Target, ribonuclease VapC46 from Mycobacterium tuberculosis: MAAIYLDSSAIVKLAVREPESDALRRYLRTRHPRVSSALARAEVMRALLDKGESARKAGRRALAHLDLLRVDKRVLDLAGGLLPFELRTLDAIHLATAQRLGVDLGRLCTYDDRMRDAAKTLGMAVIAPS

Starting antibody Fv: VH: QVQLVQSGAEVKKPGASVKVSCKASGYTSTSGAMNWMRQAPGQGLEWMGWIFTGAGIPTYADKFQGRVTFTLDTSISTAYMELSRLRSDDTAVYYCARLVQTDGDDPVYESIWGQGTLVTVSS VL: DVVMTQSPLSLPVTLGQPASISCRSSQSLADDVFGDLLHWYLQKPGQSPQLLIYLVSKRASGVPDRFSGSGSGTDFTLKISRVEAEDVGVYYCMQELGMRRTFGQGTKLEIK

Backbone model:
């Protein structure tokens, strides 16, 4: 029963209809647990600021279906050391959060190419249903 | 054929802490989630949170955040729930449970509960 | 915080008659992504709770077909087509939105 970790790019597709959204919904419907970082509360809502109230409500609903893991000292210390050097801080926090799941991590779900490449370098299985 | 066996009943004074154990036997094979619930006398069930049984990452219900700690000892297949700063309204039967689903298009839930642990908090 | 409200809280039933238990959530459990994460448990006298129905309408292993579940969104129903003596106990609905769970208050089913 391995967890699916969603970064903010994946969560946004649950709130805004995009070409991949139906495939992502089918993939997630049968899998538990579903997790992300508490950062996603801010990242998703900021990504939806200019999409109208309906999209913002859908974003809150999508976030409500996930277990949002706290950003604590251990996660921040791990994130501060992740390579490559150009990894953005928020992306590093997502990857550190996913890495902390260890054997409980099944797949990292992202549609961001930088996140995908970094996750693969860290040895994570990555998926982007389409 | 997983079985969950919990530690015995406890009597505590207000302000103390209690640590309930939940030992899994049977098999094997699955990482998953261990849930903790409680049931006050004559009252309904209340979810306290869960813990990933591999990584030991907990999620706590808001009501218990700051007072409850879930831990694991994977070497003996045992989960622990510790509740601190006990009050008389913490008197309840405490349960551990696995709510297991299979990966796939049509998951089948299993429900495996411990026998319960009565914790009595009284002066 | 998702609040689950059951009705009735006490349900006396004559053996062999149907029974119906309602469960309402404070927010919709329906979602085109995740489905309705609503389950039913039975706690028989002196026992730990046991799963009856999962995902609104699917019977758990070993559960007789006289038990059925239905509903969507905020309104869900558990039905027993013919109550038997072994059906006595407290019935709980439970939601698991966001991997966080909330139980209803319970419905005590008794034989008249």
């Amino acid at each position: 029963m391995a967890a699916i970790y969603l970064d903010s790019s994946a969560i946004v597709k649950l709130a805004v209809r995009e070409p991949e959204s139906d495939a992502l919904r089918r993939y997630l419907r049968t899998r538990h647990p579903r997790v992300s970082s508490a950062l996603a509360r801010a990242e998703v809502m900021r990504a939806l600021l200019d999409k109208g109230e309906s999209a913002r409500k859908a974003g809150r609903r999508a976030l409500a279906h996930l277990d949002l893991l706290r950003v604590d000292k251990r996660v921040l210390d791990l994130a501060g050391g992740l390579l490559p050097f150009e990894l953005r801080t928020l992306d590093a926090i997502h990857l550190a959060t996913a890495q902390r799941l260890g054997v409980d991590l099944g797949r990292l779900c992202t549609y961001d190419d930088r996140m995908r490449d970094a996750a693969k370098t860290l040895g994570m299985a990555v998926i982007a249903p389409s | 054929q997983v079985q969950l066996v919990q530690s015995g009943a406890e009597v505590k004074k207000p302000g103390a802490s209690v640590k309930v154990s939940c030992k899994a036997s049977g098999y094997t094979s699955t990482s998953g989630a261990m849930n903790w619930m409680r049931q006050a006398p004559g009252q309904g069930l209340e979810w306290m949170g869960w813990i990933f049984t591999g990584a030991g990452i907990p999620t706590y219900a808001d009501k218990f955040q700051g007072r409850v700690t879930f831990t694991l000892d994977t070497s003996i297949s045992t989960a622990y729930m510790e509740l601190s700063r006990l009050r008389s309204d913490d008197t309840a039967v405490y349960y551990c449970a696995r709510l297991v689903q299979t990966d796939g298009d049509d998951p089948v839930y299993e429900s495996i509960w411990g026998q319960g642990t009565l914790v009595t908090v009284s002066s | 915080d998702v609040v689950m409200t059951q009705s009735p809280l006490s349900l006396p039933v004559t053996l062999g008659q149907p029974a119906s238990i309602s469960c309402r959530s404070s927010q919709s459990l329906a979602d085109d992504v995740f489905g309705d994460l609503l389950h039913w448990y039975l706690q028989k006298p002196g026992q730990s709770p046991q799963l009856l129905i999962y995902l609104v309408s699917k019977r758990a292993s070993g559960v007789p077909d006289r038990f059925s579940g239905s509903g969507s969104g905020t309104d869900f129903t558990l039905k027993i087509s013919r109550v038997e003596a072994e059906d006595v106990g407290v019935y709980y609905c439970m939601q698991e939105l966001g991997m966080r769970r909330t139980f209803g208050q319970g419905t005590k089913l008794e034989i008249k």

At the site, CDR-H2 lay against Pro33, Asp67, Leu101 and Asp104, CDR-H3 reached Thr30 and His32, and the light chain covered the helices around Arg25 and His65. Antibody residues carry H: or L:, target residues have no prefix, and numbering is sequential along each chain. Every structure and verdict on binding was computed, not measured.

Round 1 paired H:T53I with H:A55S. H:Thr53 had grazed Asp104, while H:Ala55 touched Leu101 and hydrogen-bonded to Asp104 through its backbone. Predicted affinity held steady, and the starting design remained the baseline. Isoleucine still only grazed Asp104; serine added a side-chain hydrogen bond to it, apparently too little to improve this pair.

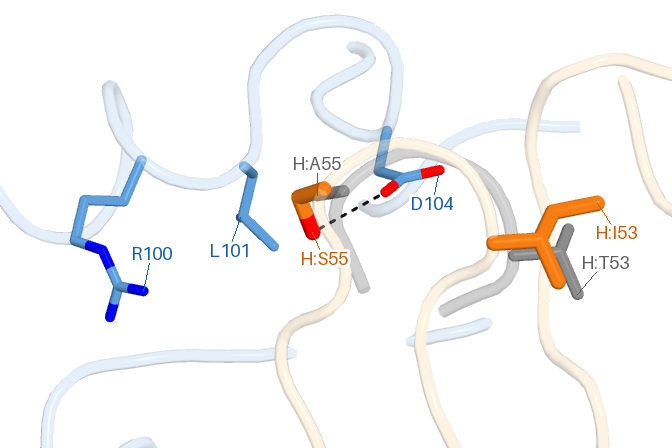
H:A55S and H:T53I near Leu101 and Asp104, with old side chains gray, new ones orange and target residues blue. Only one of the repeated predictions is pictured each time, with dashes for its possible hydrogen bonds; only those that persist from model to model count as bonds in the text.

Round 2 tried H:I57W and H:Q101Y, replacing residues that touched Leu69, Arg100 and Leu101, and His32, respectively. Predicted binding was about the same. Tryptophan also reached Val75 and Thr97, and tyrosine Met1, but losing the H:Thr59 hydrogen bond to Asp67 may have offset this.

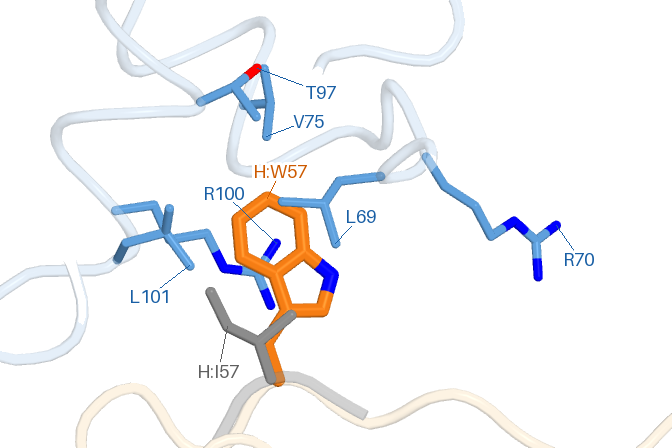
H:I57W among Leu69, Val75, Thr97, Arg100 and Leu101.

Round 3 combined H:A55S, beside Leu101 and Asp104, with H:P58T and L:V33I. H:Pro58 had no lasting contact; L:Val33 touched Leu14 and Arg25. Predicted affinity hardly moved. In a shifted pose, isoleucine met Arg25, Leu28 and Arg29 and serine bonded to Asp104, perhaps balanced by H:Trp50 leaving Asp67.

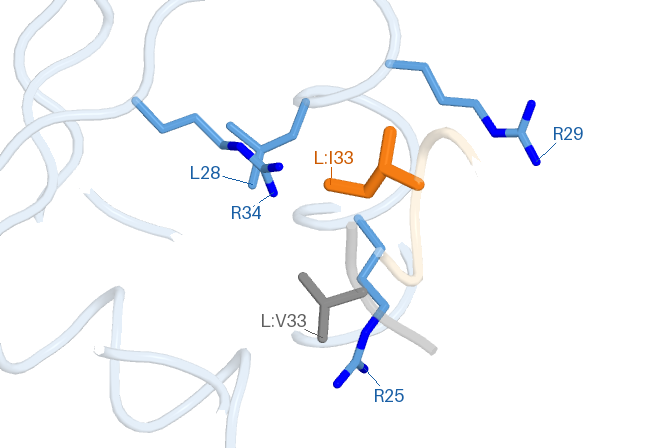
L:V33I near Arg25, Leu28 and Arg29, with the old binder laid onto the new pose.

Round 4 made H:I57S, H:D105Q and L:V33M. H:Ile57 had rested on Leu69, Arg100 and Leu101, H:Asp105 brushed Thr30, and L:Val33 met Leu14 and Arg25. Predicted affinity fell sharply. The pose moved, methionine extended to Arg61, Ala62 and His65, and glutamine found no partner. Serine traded nonpolar packing for a hydrogen bond to Asp67, a plausible but unisolated cause.

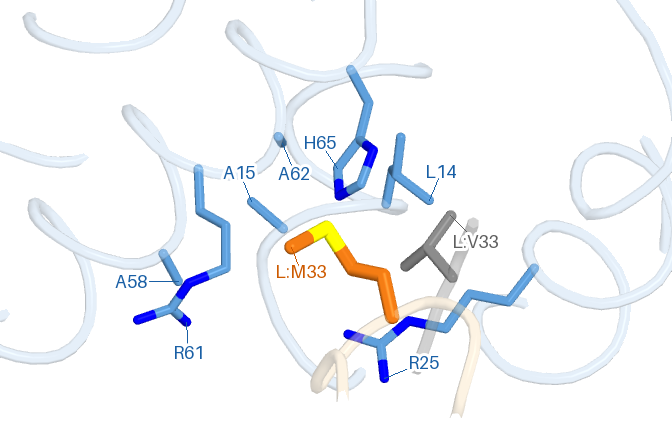
L:V33M among Leu14, Arg25, Arg61, Ala62 and His65.

Round 5 brought H:W50I, H:G104H and H:D105N. H:Trp50 had covered Pro33 and Asp67; the H:Gly104 backbone bonded to Thr30, which H:Asp105 skimmed. The variant was predicted to bind more weakly. Isoleucine lost touch with the target, and histidine leaned on Thr30 without that bond. Either loss could have mattered.

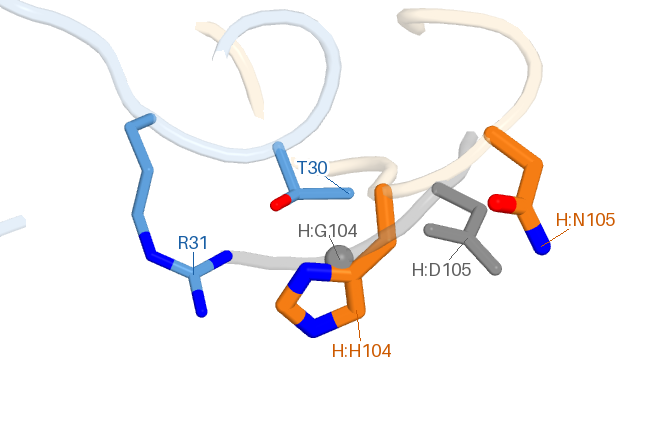
H:G104H and H:D105N beside Thr30 and Arg31.

Round 6 tested H:G104Y alone, replacing the glycine bonded to Thr30. Predicted affinity probably fell. Tyrosine touched Arg29 and Thr30 and hydrogen-bonded to Arg29, but the backbone bond disappeared, suggesting that flexible glycine suited this loop better.

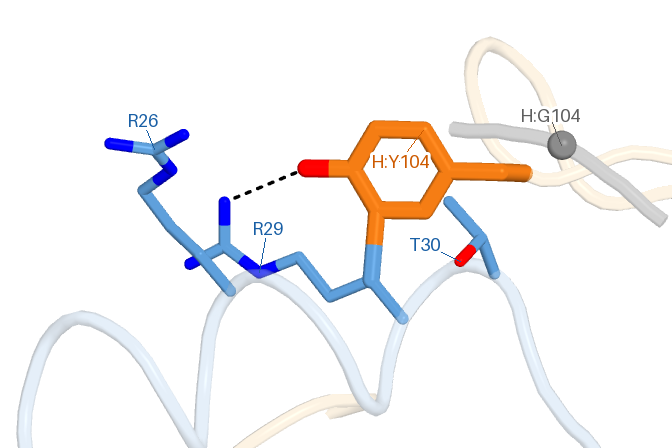
H:G104Y beside Arg26, Arg29 and Thr30.

Round 7 joined H:Q101N to L:F34Q. H:Gln101 had touched His32, and L:Phe34 sat among Leu14, Leu28, Arg34 and His65. No clear change in affinity was predicted. The pose shifted and asparagine lost contact, while the new glutamine hydrogen-bonded to Arg31, Arg34 and the Leu28 and Thr30 backbones. Polar bonds may have compensated for the lost aromatic packing.

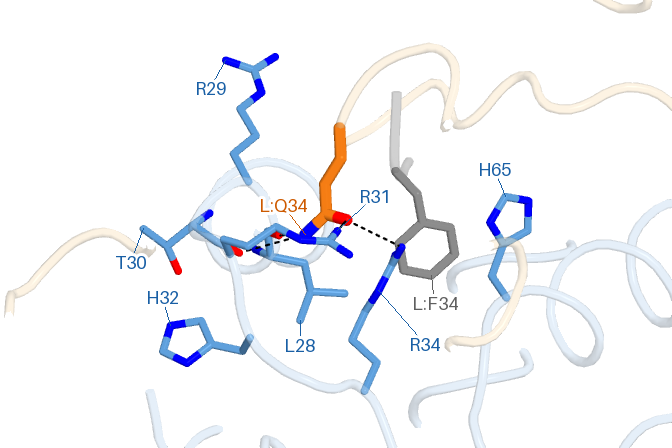
L:F34Q among Leu28, Thr30, Arg31 and Arg34.

Round 8 paired H:A55S, at the Leu101 and Asp104 contact, with L:G35I, where glycine had scarcely reached Arg29. This design was predicted to bind more tightly and became the baseline. Serine added its bond to Asp104, and isoleucine lay against Arg29, whose long side chain offers a nonpolar surface. Since H:A55S had accompanied no gain in rounds 1 and 3, L:G35I seemed the likelier contributor, though it was not tested alone.

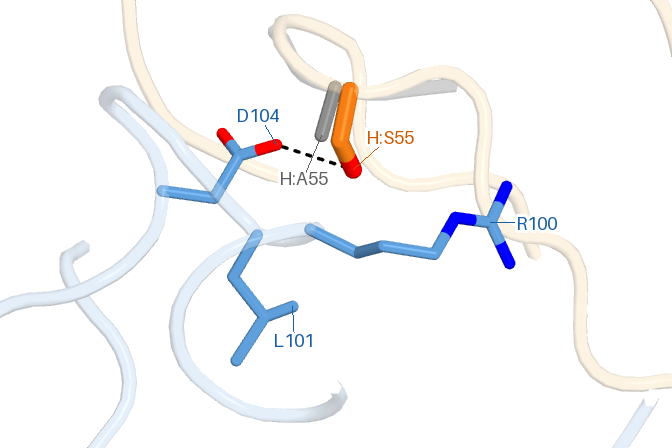
H:A55S beside Arg100, Leu101 and Asp104.

Round 9 made H:S55A, L:V33G and L:F34I. The serine had bonded to Asp104, the valine touched Arg25, and the phenylalanine met Arg34 and His65. Predicted affinity fell. Alanine lacked the side-chain bond, glycine merely brushed Arg29, and isoleucine kept only Arg34, so thinner contact on both chains was the likely cost.

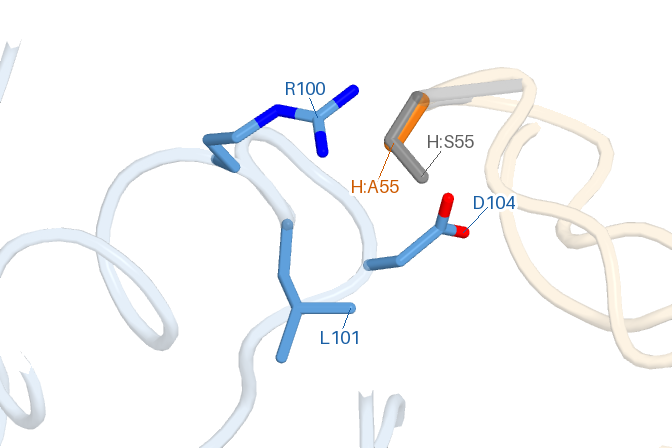
H:S55A beside Arg100, Leu101 and Asp104.

Round 10 isolated L:V33I, where valine touched Arg25. Predicted affinity stayed level. Isoleucine also reached Leu14, an addition that seemed worth little by itself.

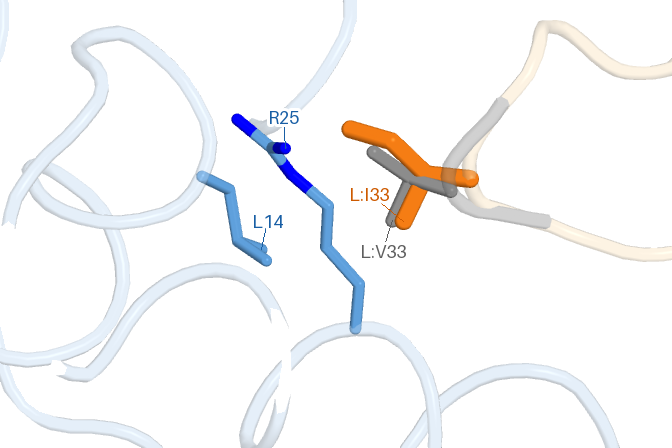
L:V33I beside Leu14 and Arg25.

Round 11 tried H:Q101W, L:I35K and L:L97Q. H:Gln101 had touched Met1 and hydrogen-bonded to His32, L:Ile35 lay on Arg29, and L:Leu97 on His65. The variant was predicted to bind much like the baseline. Tryptophan met His32 without hydrogen bonds, lysine moved to Thr30, and glutamine kept His65. These positions appeared tolerant, unless opposing effects cancelled.

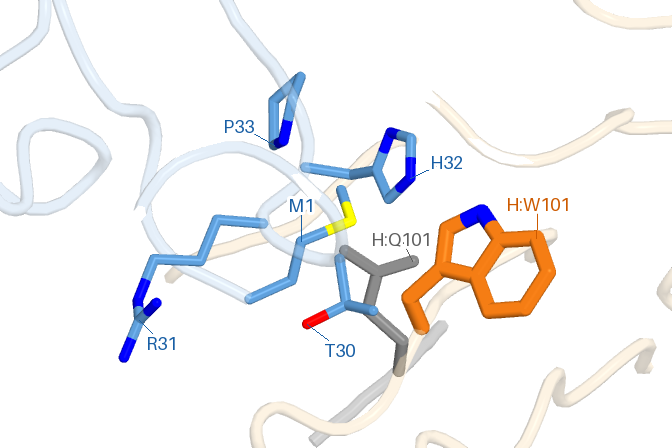
H:Q101W near Met1, His32 and Pro33.

Round 12 combined H:S55M, L:V33Y and L:G98Q. The serine had bonded to Asp104, the valine touched Arg25, and the glycine shared a backbone hydrogen bond with Ala64. Much weaker binding was predicted. Each larger residue gained contacts, with Gly102, Leu14 and Ala64 respectively, but the serine's side-chain bond vanished and CDR-H3 lost bonds to Thr30 and His32. The combined bulk may have unseated that loop.

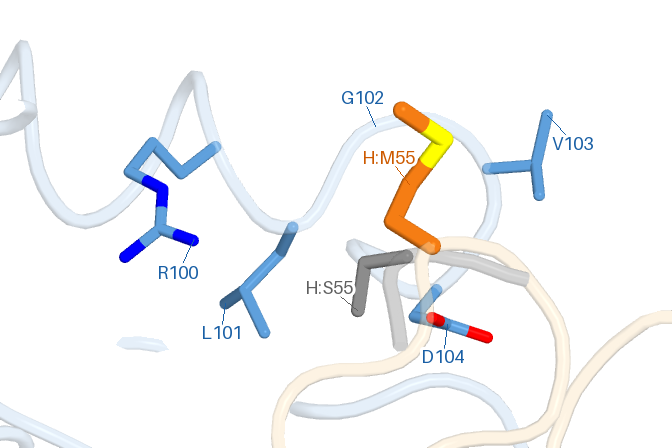
H:S55M beside Leu101, Gly102 and Asp104.

Round 13 made H:T53I, L:V33I and L:L37M. H:Thr53 had grazed Asp104, L:Val33 touched Arg25, and L:Leu37 hardly reached His32. Predicted affinity rose slightly, and all three entered the baseline. Both isoleucines made only glancing contact, but methionine settled against His32 and L:Asp32 gained a salt bridge to Arg25. Methionine's longer reach may have helped.

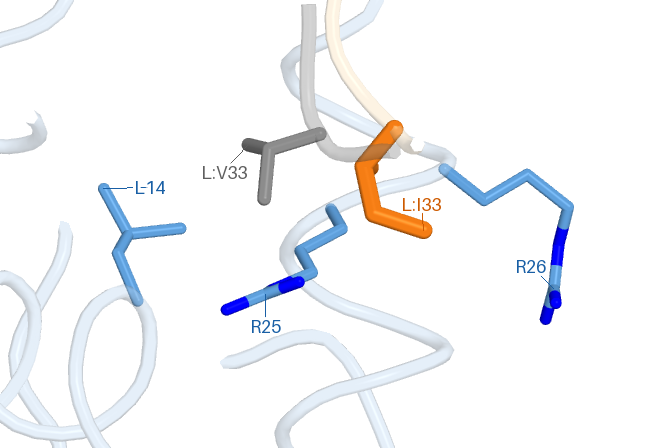
L:V33I near Leu14, Arg25 and Arg26.

Round 14 brought H:D103P, L:I33G and L:I35P. H:Asp103 had touched Met1 and formed salt bridges with Arg31 and Arg107; L:Ile33 skimmed Arg25 and Arg29, and L:Ile35 rested on Arg29 and Thr30. Predicted affinity fell a little. H:Pro103 made no lasting contact, L:Gly33 brushed Arg29, and L:Pro35 kept only Arg29. New backbone bonds from H:Asp105 may have softened the loss of charge pairing.

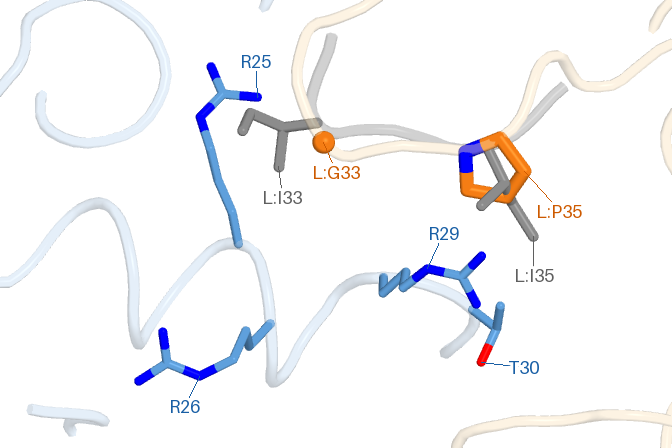
L:I35P and L:I33G near Arg25, Arg29 and Thr30.

Round 15 tested H:A33V, H:P58T and L:R101L, all at positions without stable target contact. Slightly tighter binding was predicted, making this the baseline. Only the valine approached the target, just brushing Pro33, so the contacts did not explain the gain.

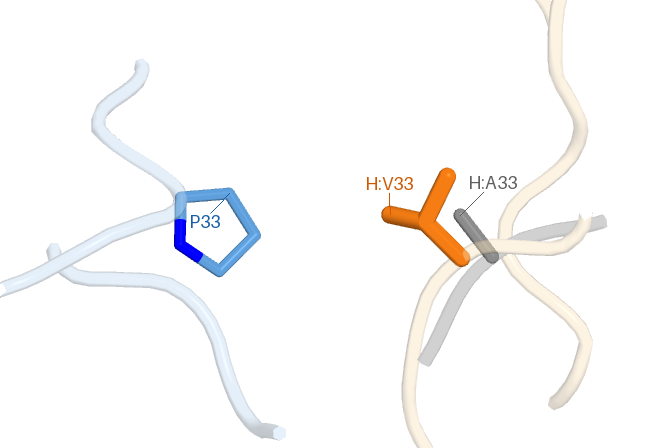
H:A33V beside Pro33.

Round 16 tried H:G104Y, H:D105T and L:I33Y. The glycine had bonded to Thr30, the aspartate paired with Arg31, and the isoleucine now touched Leu14 and Arg25. The variant was predicted to bind more weakly. H:Tyr104 kept the backbone bond this time and reached Met1 and Arg31, while L:Tyr33 held only Arg25. Both CDR-H3 salt bridges to Arg31 were lost, a likely part of the cost.

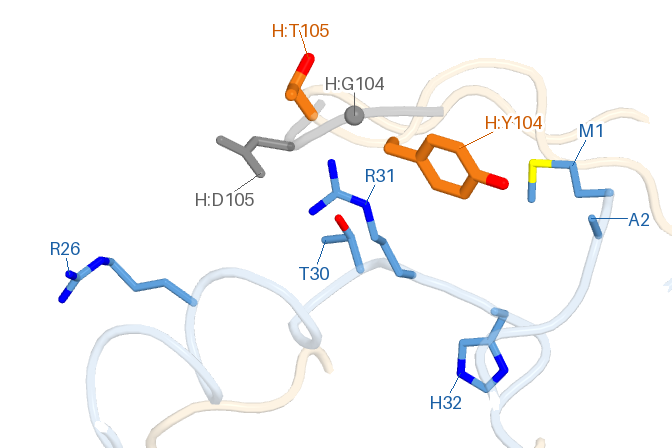
H:G104Y and H:D105T near Met1, Thr30 and Arg31.

Round 17 made the single replacement H:W50F, where tryptophan lay against Asp67. Predicted affinity rose, and the replacement was kept. Phenylalanine held the same contact, while H:Phe52 lost Ala3. The smaller ring may have fitted more easily, but no new contact accounted for the result.

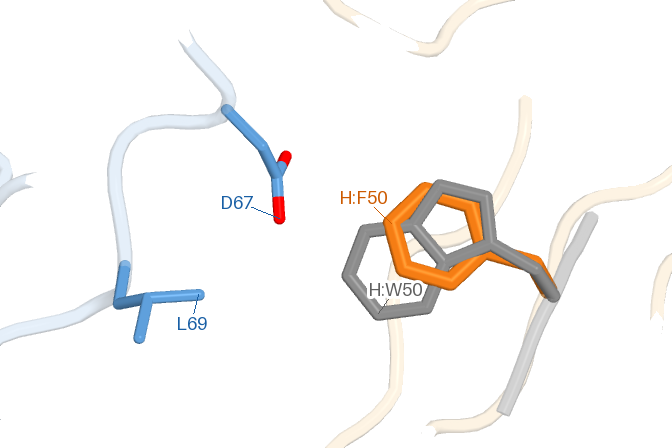
H:W50F beside Asp67 and Leu69.

The round 17 design was the best overall and was predicted to bind far more tightly than the start. It carried H:A33V, H:W50F, H:T53I, H:A55S, H:P58T, L:V33I, L:G35I, L:L37M and L:R101L.

Final sequence: VH: QVQLVQSGAEVKKPGASVKVSCKASGYTSTSGVMNWMRQAPGQGLEWMGFIFIGSGITTYADKFQGRVTFTLDTSISTAYMELSRLRSDDTAVYYCARLVQTDGDDPVYESIWGQGTLVTVSS VL: DVVMTQSPLSLPVTLGQPASISCRSSQSLADDIFIDMLHWYLQKPGQSPQLLIYLVSKRASGVPDRFSGSGSGTDFTLKISRVEAEDVGVYYCMQELGMRLTFGQGTKLEIK

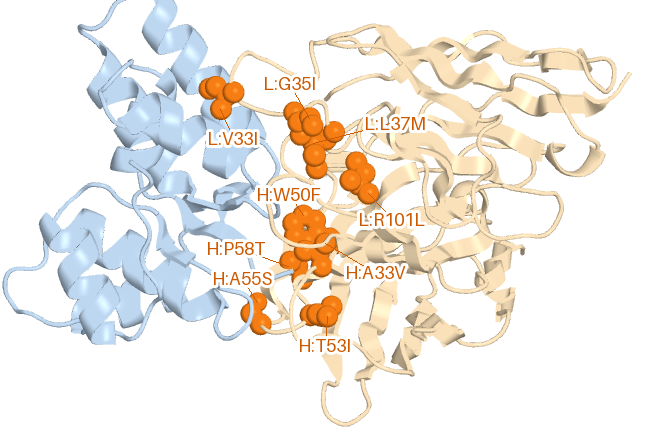
The final complex, with the target pale blue, the binder pale orange and side chains that differ from the start as orange spheres.

Against this target, the predictions favored moderately sized nonpolar side chains alongside well-placed polar groups. In CDR-H2, that meant H:Phe50 on Asp67, H:Phe52 and H:Ile57 around Leu101, and a small residue, H:Ser55, bonding to Asp104. In CDR-H3, they favored acidic H:Asp103 and H:Asp105 facing Arg31, with H:Gly104 between them bonding to Thr30. The preferred light chain placed L:Ile33 and L:Phe34 against the helices, L:Ile35 on Arg29 and L:Met37 on His32, with L:Asp31 and L:Asp32 paired to Arg61 and Arg25.

The predictions argued against removing the CDR-H3 acids, enlarging H:Gly104, shrinking H:Ile57 to serine, giving up the ring at H:50, putting glycine, methionine or tyrosine at L:33, or adding bulk at H:55 and L:98. Most of those warnings came from combined replacements, so individual blame remained uncertain. Extra contacts alone did not reliably raise predicted affinity.